Nanobody recognition of a GntR-type helix-turn-helix protein

The site on this HTH gntR-type domain-containing protein from Enterocloster clostridioformis mixes greasy side chains with charged and polar ones, spread over helices and loops. A binder must cover the hydrocarbon without stranding the polar groups away from water. The structures and outcomes described here come from a prediction model, not from measurement, and real binding may differ.

Target sequence: MKSIAKQRIDSIVYERLLENIKKGVWKSGDKLPSEPELSKQLSVSRASVRSALNKLKVIGLIEVRKGFLCVGRRGAF

Starting nanobody: QVQLQESGGGLVQPGGSLRLSCAASGSILKGGEFGWYRQPPGKQREWVATILGSGFTSYADSVKGRFAISRDNAKNTVYLQMNDLKPEDTAVYYCNAFRGDDNSWGQGTQVTVSS

The predicted pose of the binder on its target:
């Protein structure tokens, strides 16, 4: 069970990444920055980034392609 | 290991302002996440605001537009500017630092908003 602070941080990271997709910073088919790159850009742990990316994968907004993550077809709001 | 010390709490009238400080001691924090939480009388601790290492801020709906979280890395200090205070803001306010797997809390500072 994650702590209240960890849960909040993970939610914030998720919402931040989701907003980039909603605003079109990353468009359908675009390659996302890697986990280490996102961790550095947001200055958060790779675990928090991974948690957020997994949520986006589960709902279909991003997908894995040959060694990288991309915005999926659903990412075109 | 990061140790946190909150200060700046007190008694203030509705509509007033306070600035809370959270001084971090120990190693200089790099890329850490800081947050403010509060525990109102008889209630569980609730989230107030978070600032990521990047400077991105996020707020609970109940304080949005009235509170501002900030950090001064040179002073190893995080702030919470609280404006337009309301009786429901009365609580013990806790600073939190999260870096990697390390989770640190301060001892809290009392904020009381009363006529």

Numbering is sequential along each chain, and residues belong to the binder unless marked as the target's. At the start, W47, T50, L52, F56 and S58 gather around target I12, while E33 and F98 meet target I9. Framework residues Y37 and W105 lie near the target's N-terminus.

1. N to E at position 103, in CDR3, outperforms the starting design in silico. The asparagine only grazes target S3 and A5, whereas glutamate hydrogen-bonds to target S3, plausibly helped by its longer reach. Elsewhere, E33 gains a hydrogen bond to the backbone of target S45 and S54 loses one to target L42. This variant becomes the running best.

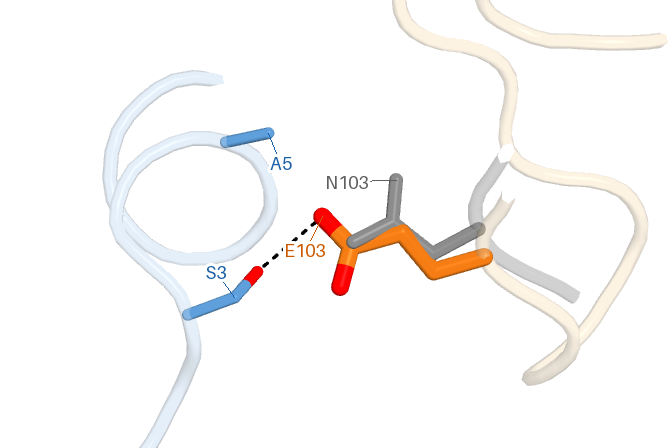
N to E at position 103 near target S3 and A5, with the old side chain gray, the new one orange and target residues blue. Throughout, dashed lines are the polar contacts of just the one model drawn; some don't hold up in repeat predictions, and the text doesn't count them.

2. N to S at position 96, also in CDR3, gives a predicted loss. Asparagine rests against target A5, but the shorter serine hardly reaches it, probably leaving the interface less well filled. N96 stays.

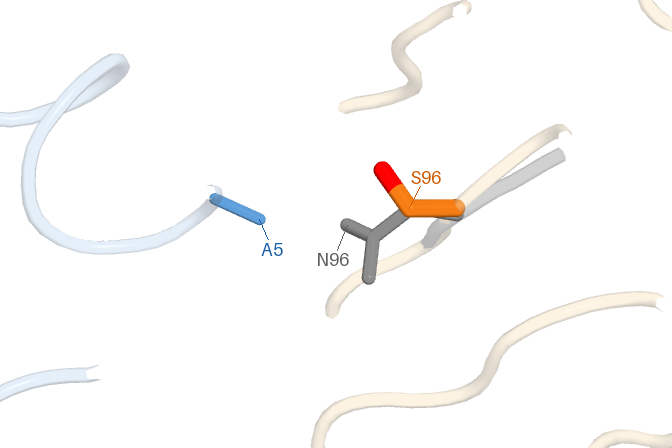
N to S at position 96, beside target A5.

3. E to Y at position 103 is expected to reduce affinity sharply. The ring lies against target S3 without reproducing glutamate's hydrogen bond, and F98 loses contact with target A5. A carboxylate seems to suit this small polar partner better than aromatic bulk does, and E103 is kept.

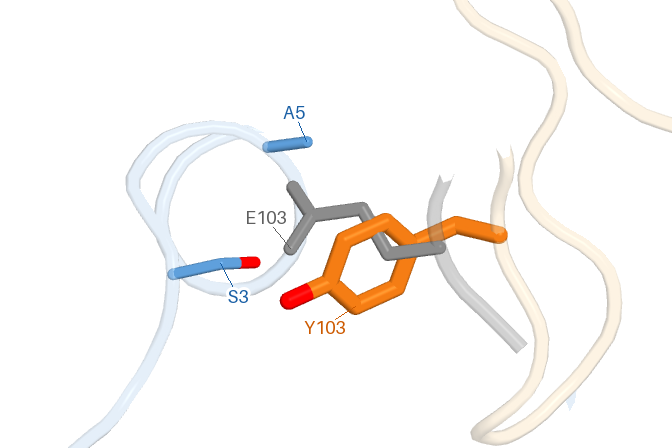
E to Y at position 103, with target S3 and A5.

4. G to T at position 31 in CDR1, together with F to S at position 56 in CDR2, leaves predicted affinity about level. Glycine skims target S43, and threonine finds no stable partner. Position 56 trades packing on target I12 and R16 for a hydrogen bond to that arginine, as S58 and the T57 backbone also bond to it. Hydrogen bonds from E33, G53 and S54 disappear, perhaps cancelling the benefit. Neither substitution is kept.

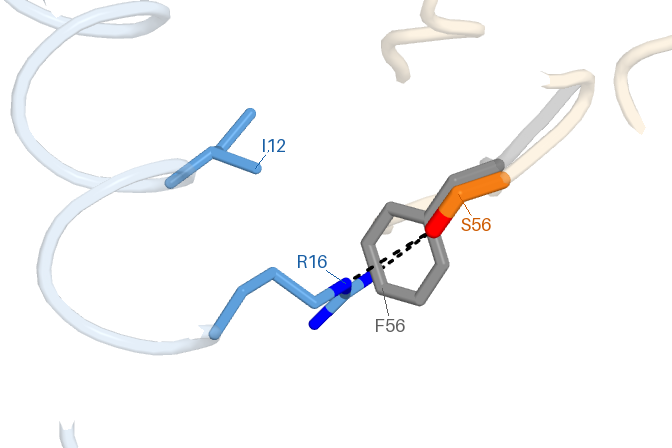
F to S at position 56, with target I12 and R16.

5. L to E at position 52, in CDR2, brings a large predicted loss. Leucine sits against target V44, and a charge is probably costly in such greasy surroundings. The model cannot place this variant with confidence, so its contacts cannot confirm that explanation. L52 remains.

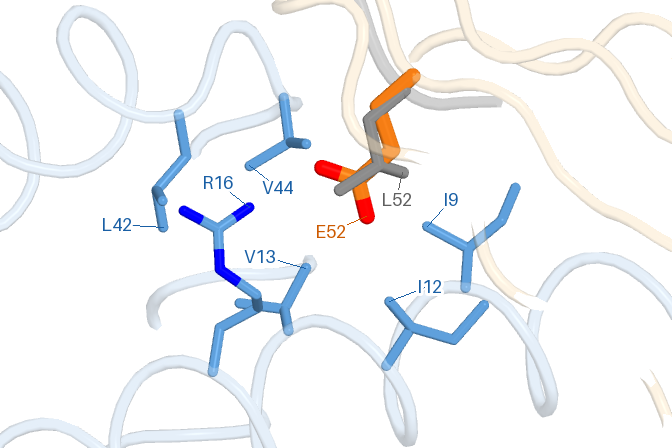
L to E at position 52, overlaid on the earlier pose, with target I9, I12, V13 and V44.

6. E to D at position 103 underperforms the running best in silico. Aspartate still hydrogen-bonds to target S3, but bonds to the backbone of target S43 and S45 are lost, as is F98's contact with target A5. The shorter side chain may reach its partner only by disturbing the wider fit, so glutamate stays.

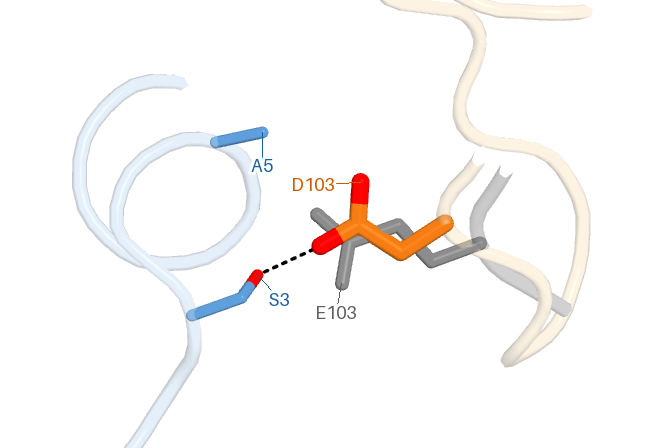
E to D at position 103, near target S3 and A5.

7. G to W at position 31 with E to L at position 33, both in CDR1, underperforms by a wide margin in silico. Tryptophan makes no lasting target contact. Leucine still covers target I9 and V44 but cannot make glutamate's hydrogen bond to target S45, and G53 loses its backbone bond to target S43. The blame cannot be assigned to either substitution, and both are dropped.

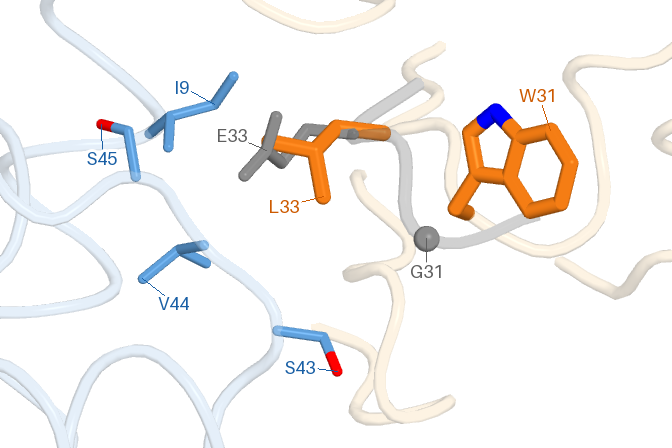
G to W at position 31 and E to L at position 33, with target I9, S43, V44 and S45.

8. S to D at position 54, in CDR2, is expected to enhance affinity. Serine hydrogen-bonds to the backbone of target L42; aspartate instead forms a salt bridge with target R16 while still leaning on target L42. The charge pair apparently outweighs both that bond and the one G53 loses to target S43. The new running best carries D54 and E103.

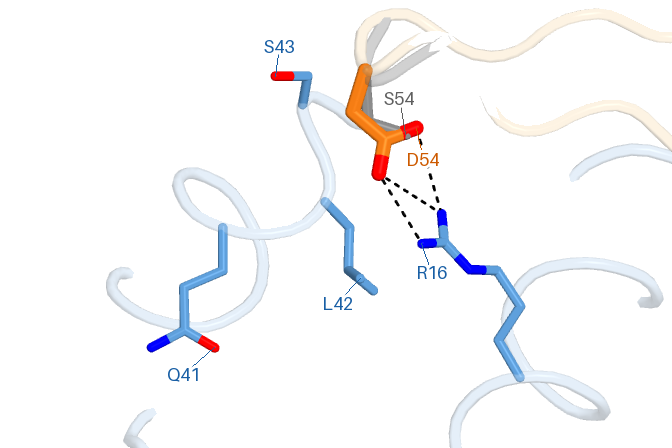
S to D at position 54, with target R16 and L42.

9. F to Y at position 56 makes no appreciable difference in silico. Either ring lies across target I12 and R16, and the added hydroxyl finds no hydrogen-bond partner on the target. The running best is unchanged.

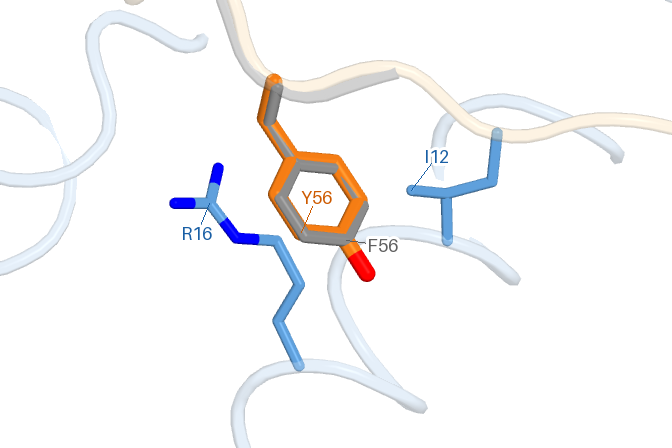
F to Y at position 56, beside target I12 and R16.

10. G to A at position 53 in CDR2, combined with F to Y at position 56, is predicted to be neutral. Alanine firms up a glancing contact with target S43, and tyrosine packs as phenylalanine does. However, L52 leaves target V44 and D54 leaves target L42, which may offset the added contact. Neither substitution is adopted.

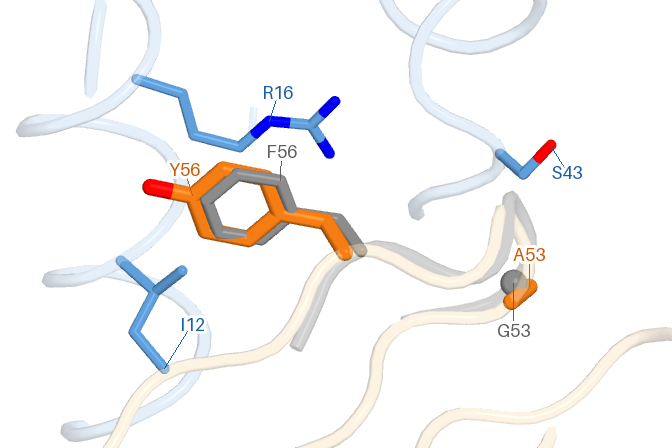
G to A at position 53 and F to Y at position 56, with target I12, R16 and S43.

11. T to W at position 50, in CDR2, produces a steep predicted loss. Threonine fits against target I12, but with tryptophan the binder shifts and the ring meets target I59, L61 and F77 instead. Contacts with target S3, I4 and V44 are lost, suggesting that the original arrangement has no room for so large a residue. T50 is retained.

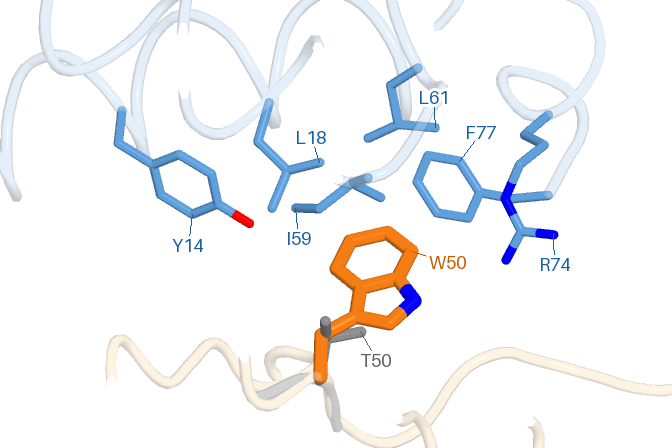
T to W at position 50, with the old binder overlaid on the new pose, near target I59, L61 and F77.

12. L to F at position 52 performs on a par with the running best in silico. The ring extends leucine's contact with target V44 to target I9, I12 and V13. This spot seems to accept hydrophobic residues of either size, though the contacts do not explain why broader packing earns nothing. Leucine stays.

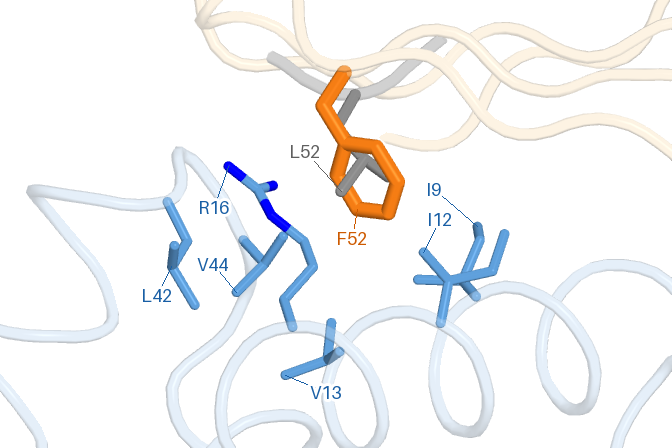
L to F at position 52, among target I9, I12, V13 and V44.

13. E to V at position 33 with F to Y at position 56 yields a predicted gain. Valine covers target I9 and V44 as glutamate does, but without holding a charge against them. Tyrosine keeps the packing on target I12 and R16 and adds a hydrogen bond to target E15, while L52 moves from target V44 to target I12 and R16. Since tyrosine alone is neutral in variant 9, valine or the combination is the likely cause. Both enter the running best.

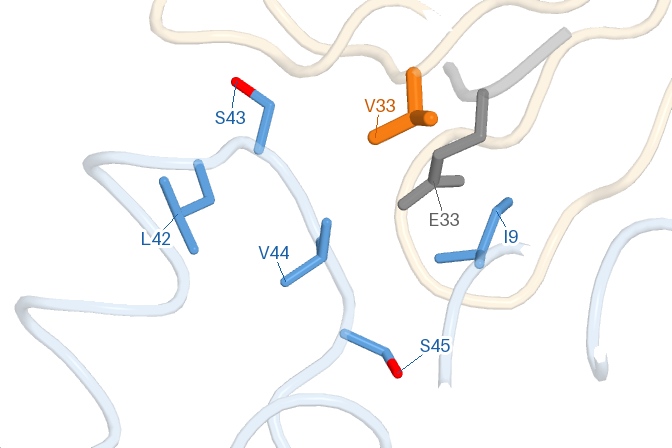
E to V at position 33, with target I9 and V44.

14. V to I at position 33 with D to A at position 54 is expected to reduce affinity greatly. Isoleucine keeps valine's partners, but alanine forfeits the salt bridge to target R16. The hydrogen bonds from G53 to target L42 and from Y56 to target E15 also vanish. The missing charge pair is a plausible cause, though the extra bulk at position 33 may contribute. Both substitutions are discarded.

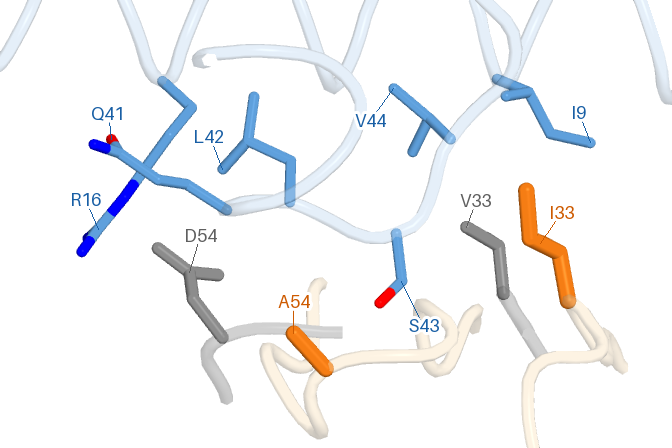
V to I at position 33 and D to A at position 54, with target I9, R16, L42 and V44.

15. Y to F at position 56 causes neither a predicted gain nor a loss. Phenylalanine gives up the hydrogen bond to target E15 but packs on target I12, E15, R16 and now E19. The hydroxyl thus appears dispensable, which points to valine as the main contributor in variant 13. Y56 stays.

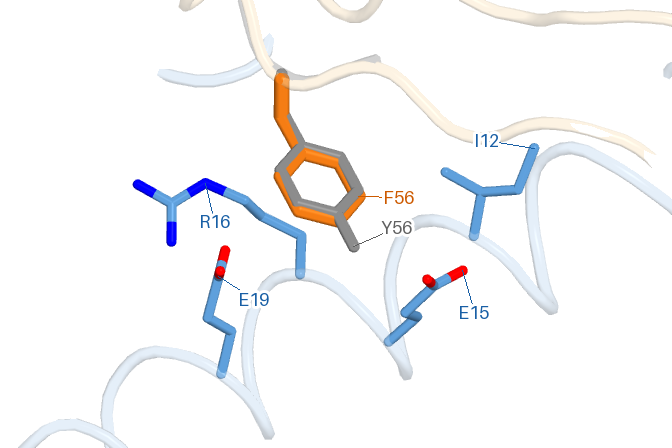
Y to F at position 56, with target I12, E15, R16 and E19.

16. F to L at position 98, in CDR3, matches the running best in silico. Leucine touches target A5, K6 and I9 just as the ring does, so aromaticity seems unnecessary. The D101 backbone gains a hydrogen bond to target K6, while V33 loses contact with target V44. F98 is kept.

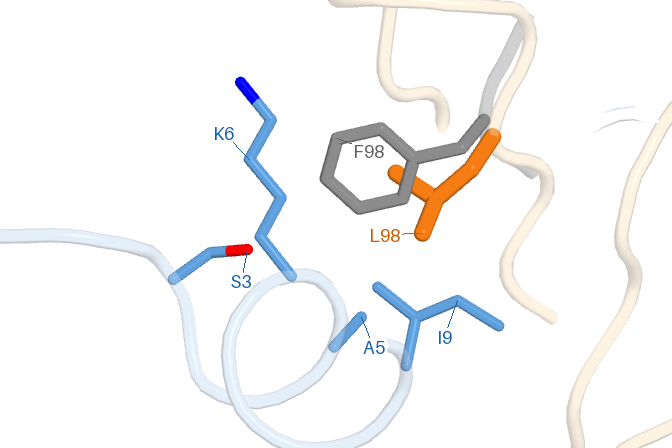
F to L at position 98, with target A5, K6 and I9.

The best design overall is variant 13, carrying V33, D54, Y56 and E103. It far outperforms the starting nanobody in silico, and its interface is predicted with confidence.

Final sequence: QVQLQESGGGLVQPGGSLRLSCAASGSILKGGVFGWYRQPPGKQREWVATILGDGYTSYADSVKGRFAISRDNAKNTVYLQMNDLKPEDTAVYYCNAFRGDDESWGQGTQVTVSS

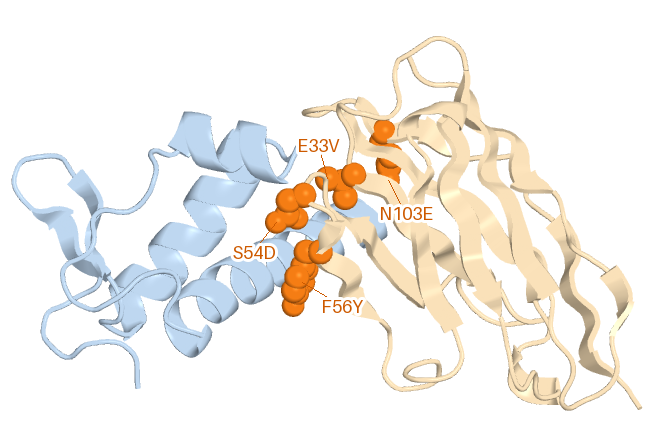
The final complex, with the target pale blue, the binder pale orange and side chains that differ from the start as orange spheres.

The predictions favor a largely hydrophobic center flanked by well-placed carboxylates. Target I9 and V44 suit a compact valine at position 33, while W47, T50, L52 and Y56 surround target I12, and Y37 and W105 cover target A5. Leucine or phenylalanine serves at positions 52 and 98, and either phenylalanine or tyrosine at 56. At the edges, the model prefers aspartate at 54 to pair with target R16, and glutamate at 103 to reach target S3. It disfavors a negative charge at 52, tryptophan's bulk at 50, shortening N96 to serine, and aspartate or tyrosine in place of E103. Extra contacts alone do not reliably raise predicted affinity.